# Reshaping a nanobody loop against a bacterial DUF2187 family protein

How can one flexible loop hold a surface that mixes greasy side chains, polar groups and exposed backbone? That is the problem posed by this site on a bacterial DUF2187 family protein, where strands meet neighbouring loops. Every structure and binding effect described here is predicted by computation, and none has been measured.

Target sequence: EILIRREGTTMPEEQPTPPPPVEVGAIVKINAGEDKGEEAKVIAVYTNSVAVELNKMQKNGTLARTVLSHKEYSKK

Starting nanobody: QVQLQESGGGLVAAGGSLRLSCAASGNTFSRYDFGWYRQAPGKERELVASISTGGRTLYADSVKGRFTISRDNAKNTVYLAMASLKPEDTAVYYCAAVRPLYGDEPMDLARAYDYWGQGTQVTVSS

In silico complex, binder last:
Amino acid sequence: EILIRREGTTMPEEQPTPPPPVEVGAIVKINAGEDKGEEAKVIAVYTNSVAVELNKMQKNGTLARTVLSHKEYSKK
Amino acid sequence: QVQLQESGGGLVAAGGSLRLSCAASGNTFSRYDFGWYRQAPGKERELVASISTGGRTLYADSVKGRFTISRDNAKNTVYLAMASLKPEDTAVYYCAAVRPLYGDEPMDLARAYDYWGQGTQVTVSS
């Protein structure tokens, strides 16, 4: 590039997939929302968020799931 | 980043069929998970179907056996084929997308999706 990829007419090339901030199966602590303070298991990782499964049973007999931004949890 | 545009909605008689399309802009379509959601007046948005990058699918119980989600990576398009339509299928249908970094399960939580289309109306007359 030499420096000047700023041509404006160059279409952005898709960046390589960034390393995931956590892995599926990791246990995280929830830092926001109604489940603040709970631990949860990561079941999927997306660019801006994770889906997690809590160890609490819902009325329909499945474990509760929620989505957290990467700022809304911490690794354990 | 992706932009989504739904098409193919309209008025159809009960028992009929319709195919919705979701065109995605961008050159990384194949790396996205997609979902179809619907919302009828006065109801919460609900999952209809989702499809992962690997082609794994998930369907709401109310549409299993009648609806089929598919994707065509060459055309950057996701489809929802709807058959045996019922008046209760009447809703605005939305296409949604999110890019997975890890995991290959279709996503059933609307909050996971970062990108949404504007919706297309499906009306099923009795």

Residues are numbered sequentially along each chain, without an antibody numbering scheme. The nanobody binds through its CDR3 loop, where every swap lies. Target residues named here all have numbers below 98, and binder residues have numbers from 98 upward unless stated otherwise. Each variant is made from, and compared with, the best design so far.

1. How does V98N alter the way the binder recognises the target? Predicted recognition is essentially unchanged. Asparagine rests against target Tyr46, as valine does. Elsewhere, binder Glu105 gains a salt bridge to target Arg65 and Met107 moves from Tyr46 to Ala51, while Arg99 loses its backbone-to-backbone hydrogen bond with Thr47 and Asp114 its packing against Asn48. Gains and losses may cancel, and Val98 stays.

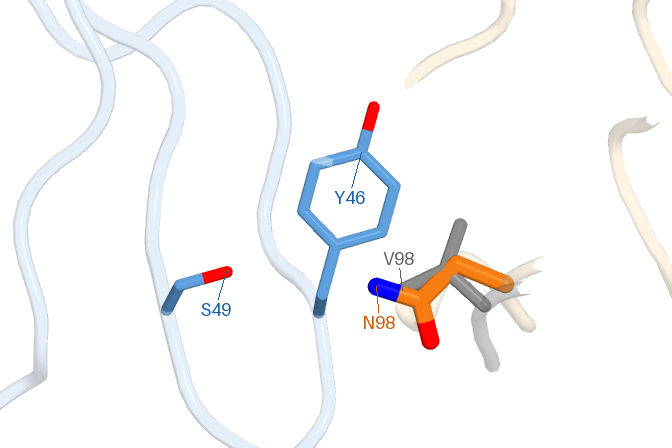
V98N beside target Tyr46 and Ser49, with the old side chain gray, the new one orange and target residues blue. Here and below, any dashes link polar atoms that lie close in one sampled model; the text follows the consensus of the predictions, so the two can differ.

2. What's the binding verdict on R99G? Strongly unfavorable: predicted binding is far weaker. Arg99 uses its backbone to hydrogen-bond with target Thr47, and the glycine variant cannot be placed reliably. Glycine has the same backbone groups, so its extra flexibility may be the trouble.

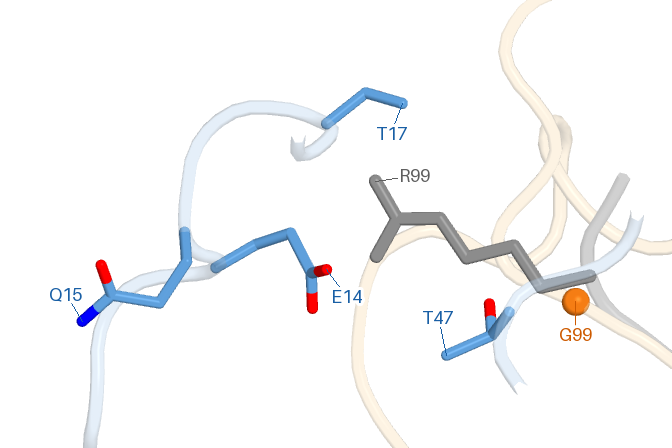
R99G laid onto the earlier pose, with target Glu14, Gln15, Thr17 and Thr47.

3. If only variants that improve binding are worth making, does V98L qualify? It doesn't; predicted binding goes down. Val98 lies against target Tyr46, whereas leucine leaves the binding position uncertain. Since polar asparagine is tolerated, shape probably matters more here than greasiness.

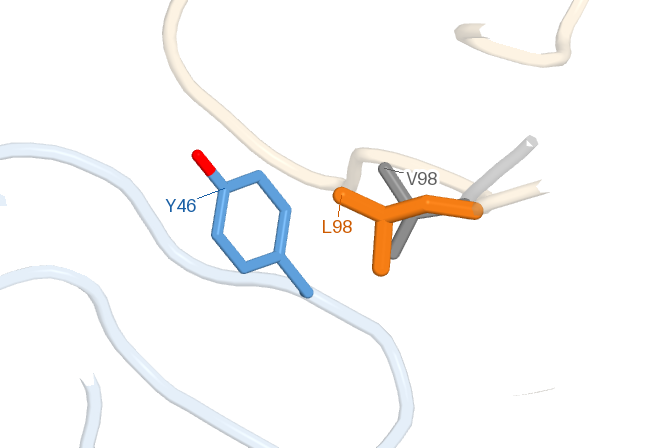
V98L beside target Tyr46.

4. Would D114G hurt the binder's grip on the target? Yes, it is predicted to weaken binding greatly. Asp114 touches target Asn48 and hydrogen-bonds to it. Glycine has no side chain to offer, and no dependable complex emerges, which suggests that this polar contact anchors the loop.

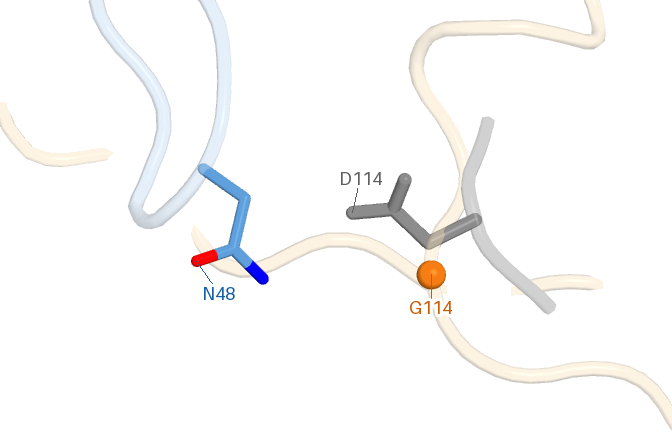
D114G beside target Asn48.

5. How does R99V affect recognition? In the prediction it hardly changes. Valine keeps the backbone-to-backbone hydrogen bond with target Thr47, although a further bond to that residue goes. Arginine's length and charge seem dispensable, but the swap brings no clear gain and is set aside.

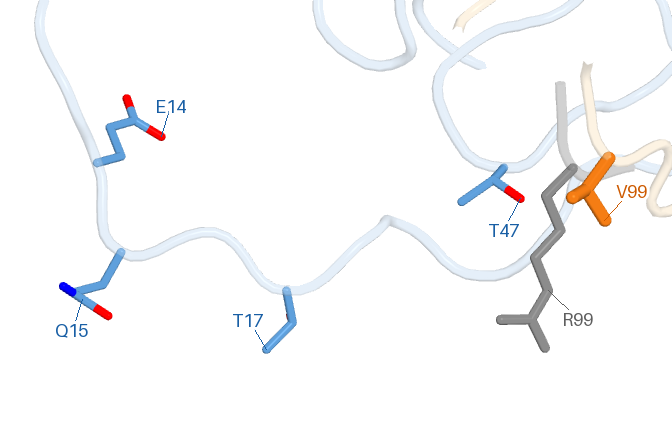
R99V with target Glu14, Gln15, Thr17 and Thr47.

6. What's the verdict on D108Y+A112Y? Very unfavorable: computed binding is much weaker. Asp108 has no lasting target contact, while little Ala112 nestles against target Tyr46 and Val67. With both tyrosines, the model finds no trustworthy arrangement. Crowding at 112 is plausible, but neither swap is tested alone.

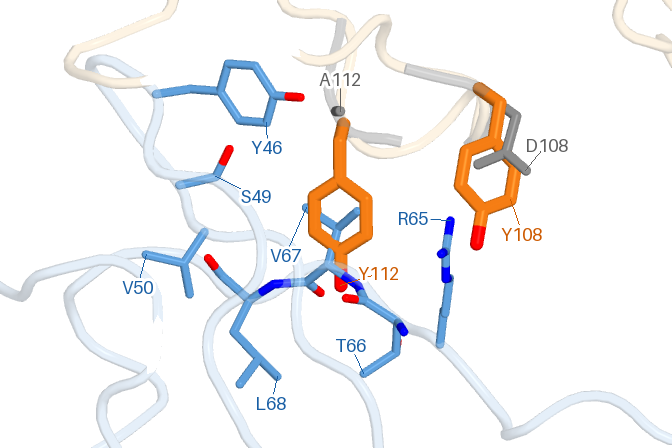
D108Y+A112Y laid onto the earlier pose, near target Tyr46, Ser49 and Arg65 to Leu68.

7. Does L101I qualify as an improvement? It does; predicted binding goes up. Like leucine, isoleucine lies against target Val45, Tyr46 and Thr47 and pairs its backbone with Val45, though the Pro20 contact drops out in this model. The contacts don't explain the gain, but a side chain that branches close to the backbone may steady a strand-like shape. L101I is carried forward.

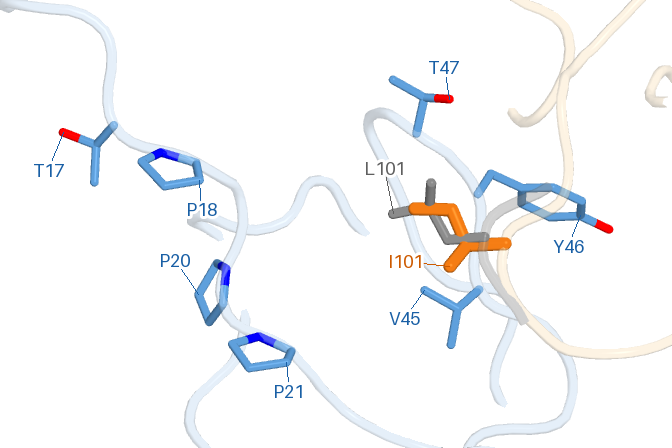
L101I with target Pro20, Val45, Tyr46 and Thr47.

8. Would R99Y hurt the grip? No, it is predicted to improve it. Tyrosine preserves the backbone pairing with target Thr47, loses arginine's additional bond there and adds no steady contact. The benefit may therefore lie in how the ring supports the loop's shape. R99Y joins L101I in the best design so far.

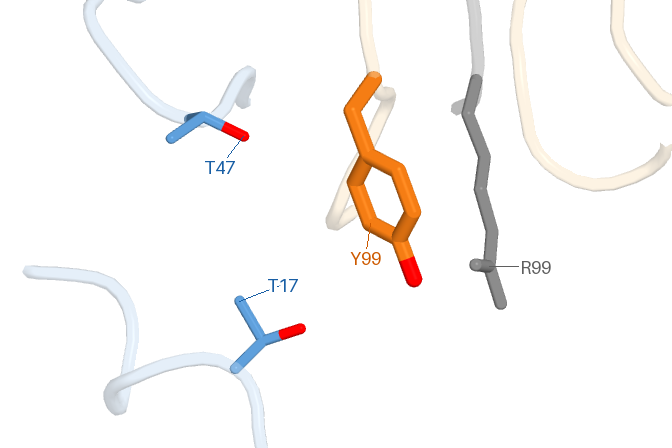
R99Y with target Thr17 and Thr47.

9. How does P100L+Y102E alter recognition? Predicted recognition improves. Leucine takes over proline's contact with target Tyr46. At 102, tyrosine lies against target Pro20, Glu23 and Val45; glutamate trades Pro20 for Val24, hydrogen-bonds to the Val24 backbone and keeps the backbone pairing with Val45. A carboxylate suits an exposed backbone NH, but the credit cannot be divided between the swaps. Both are carried forward.

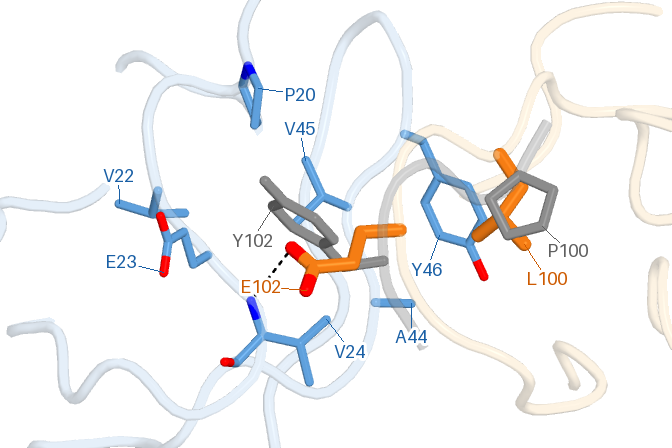
P100L+Y102E with target Pro20, Glu23, Val24, Val45 and Tyr46.

10. What's the verdict on E105T? Indifferent: no real change is predicted. Glu105 forms a salt bridge with target Arg65. Threonine substitutes a hydrogen bond and touches target Ile43, while the binder's Asp33 gains a hydrogen bond to target Tyr46. These may make up for the lost charge pair, and Glu105 stays.

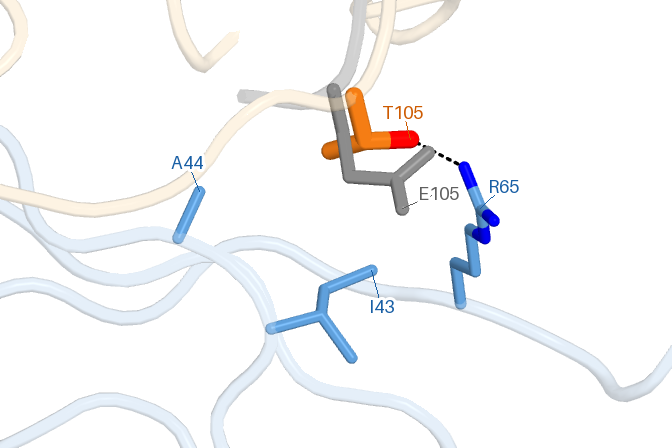
E105T with target Ile43, Ala44 and Arg65.

11. Does V98I+E102V earn a place? It doesn't; predicted binding goes down. Ile98 still meets target Tyr46. Val102 keeps the pairing with Val45 but loses the Glu23 contact and the hydrogen bond to Val24. Binder Leu109 also lets go of target Arg65, and Arg111 of Val67, although the binder's Asp33 and Glu105 gain contacts with Tyr46 and Ile43 respectively. Either swap could be responsible.

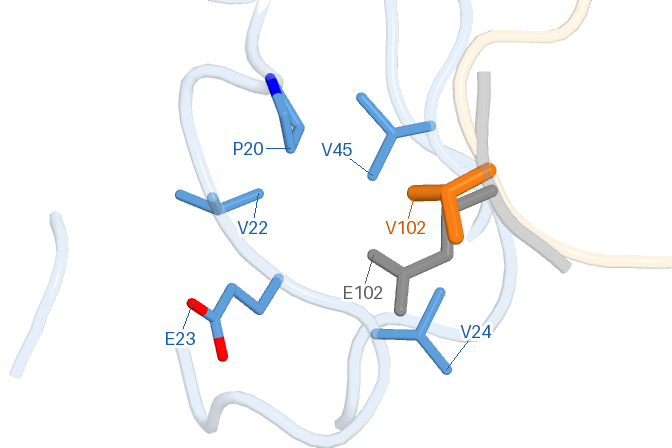
E102V with target Pro20, Val22, Glu23, Val24 and Val45.

12. Would D114K hurt the grip? Yes, a severe weakening is predicted. Aspartate's hydrogen bond to target Asn48 gives way to a long, positive side chain, and the binder's position becomes uncertain. Together with the glycine result, this suggests that Asn48 prefers a short hydrogen-bond acceptor.

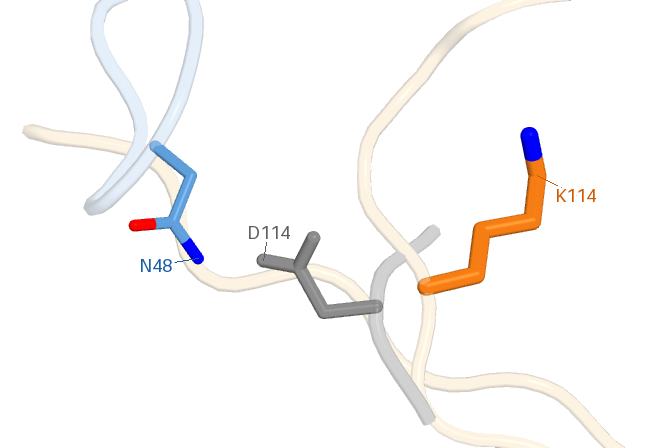
D114K laid onto the earlier pose, beside target Asn48.

13. How does G103T alter recognition? Predicted recognition worsens sharply. Gly103 only grazes target Val24, Ile43 and Ala44. Threonine presses against Ile43 and Ala44 and hydrogen-bonds to the Ile43 backbone, so the new contacts don't account for the loss. The loop may need glycine's small size or its unusual backbone angles.

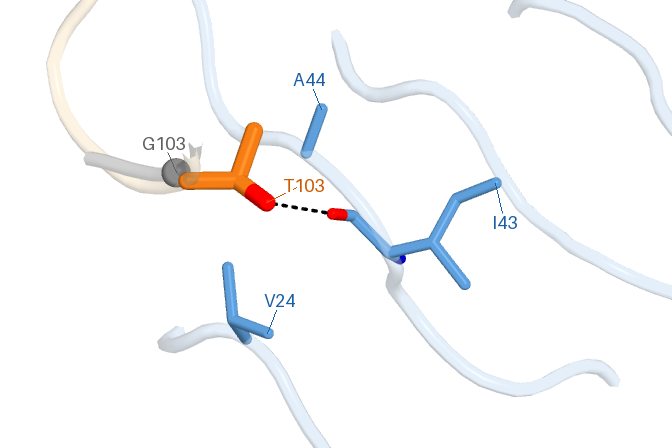
G103T with target Val24, Ile43 and Ala44, the old binder laid onto the new pose.

14. What's the verdict on E102M? Indifferent: computed binding is about the same. Methionine covers target Glu23, Val24 and Val45 and keeps the backbone pairing, while binder Tyr99 picks up target Pro18. The hydrogen bond to Val24 disappears, so it seems optional when a long side chain covers the same surface. Glu102 stays.

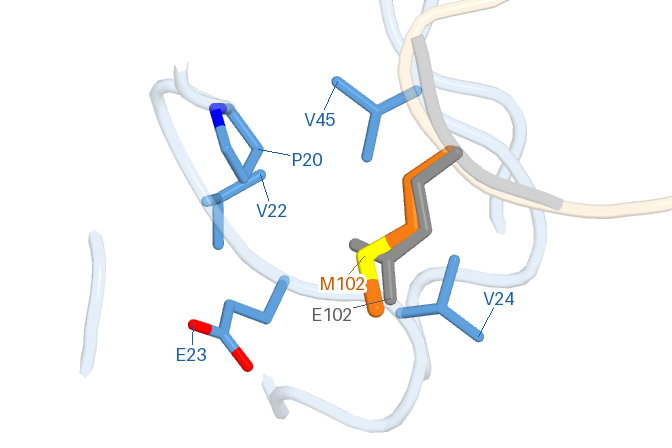
E102M with target Pro20, Val22, Glu23, Val24 and Val45.

15. Does G103V+L109P make the cut? It doesn't; predicted binding falls steeply. Gly103 skims the target, and Leu109 spreads across target Arg65, Thr66 and Val67. The variant has no reliable placement. Valine may repeat threonine's difficulty at 103, and proline both shortens the side chain and constrains the backbone at 109, but their effects cannot be separated.

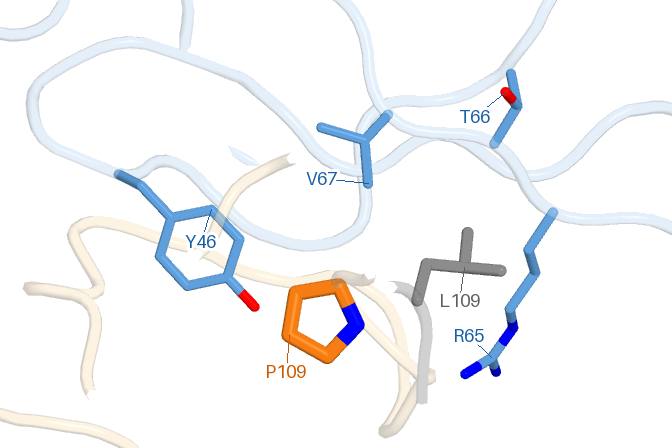
L109P laid onto the earlier pose, with target Tyr46, Arg65, Thr66 and Val67.

16. Would I101T hurt the grip? Yes, binding is predicted to be far weaker. In the best design so far, Ile101 touches target Pro20, Val45, Tyr46 and Thr47. Threonine keeps Pro20, Val45 and the backbone pairing, but no longer reaches Tyr46 or Thr47. It branches as isoleucine does, so hydrophobic bulk appears to be needed too.

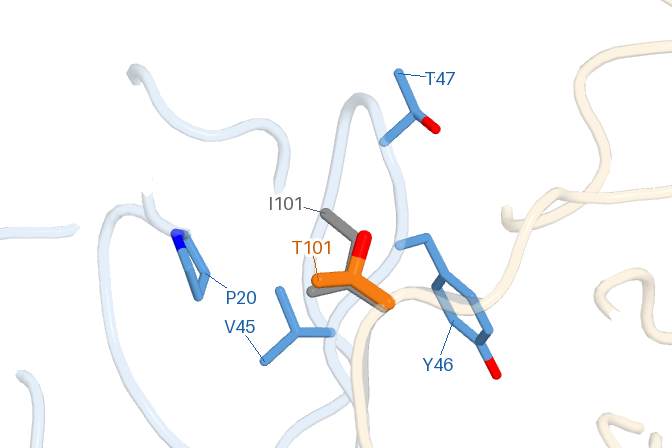
I101T with target Pro20, Val45, Tyr46 and Thr47, the old binder laid onto the new pose.

17. How does Y99G alter recognition? Predicted recognition deteriorates badly. Tyr99 pairs its backbone with target Thr47, and with glycine the complex is again poorly defined. Arginine, valine and tyrosine all support that pairing, probably because having a side chain restrains the backbone.

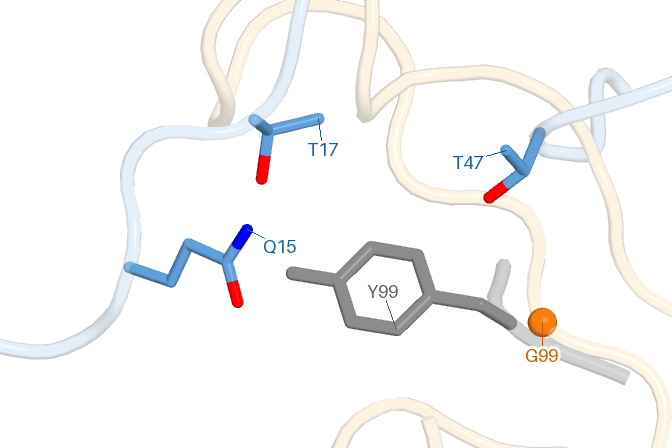
Y99G laid onto the earlier pose, with target Gln15, Thr17 and Thr47.

18. What's the verdict on R111K? Indifferent: little change is expected. Lysine keeps arginine's positive charge and its contact with target Val67, and adds a hydrogen bond to that residue's backbone. The bond may merely replace one with water, and Arg111 stays.

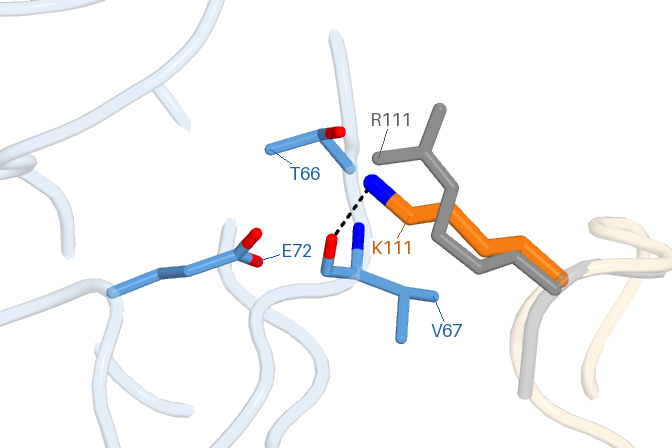
R111K with target Thr66, Val67 and Glu72.

The best design overall carries R99Y+P100L+L101I+Y102E. It is predicted to bind far better than the starting nanobody, although its modelled interface is only moderately certain.

Final nanobody: QVQLQESGGGLVAAGGSLRLSCAASGNTFSRYDFGWYRQAPGKERELVASISTGGRTLYADSVKGRFTISRDNAKNTVYLAMASLKPEDTAVYYCAAVYLIEGDEPMDLARAYDYWGQGTQVTVSS

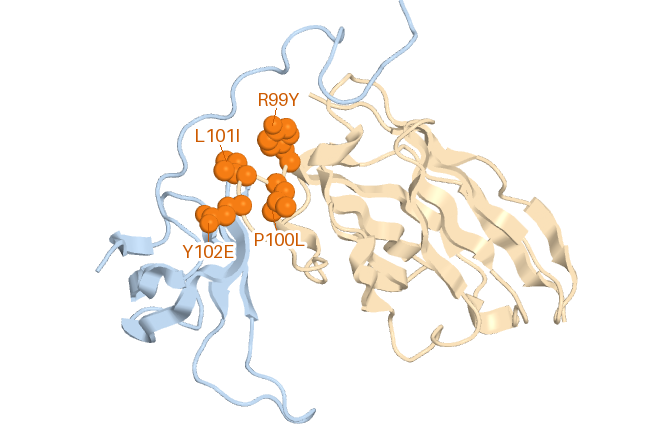
The final complex, with the target pale blue, the binder pale orange and the changed side chains as orange spheres.

What does this target want from a binder? The predictions favor a loop that pairs its backbone with target Val45 and Thr47 through binder positions 99, 101 and 102. Position 99 needs a side chain, with tyrosine the best tried. Position 101 needs hydrophobic bulk, preferably isoleucine, and 102 accepts long glutamate or methionine across target Glu23 to Val24 and Val45. Binder Val98, Leu100 and Met107 surround target Tyr46, while Leu109, Arg111 and Ala112 cover Val67. At the polar edges, the predictions favor aspartate at 114 for target Asn48, and accept glutamate or threonine at 105 for Arg65.

They disfavor glycine at 99, leucine at 98, threonine at 101, and glycine or lysine at 114. Gly103 is best left alone, even when a replacement adds contacts. Isoleucine at 98, valine at 102 or 103, tyrosine at 108 or 112 and proline at 109 are suspect, though each appears only in a paired swap.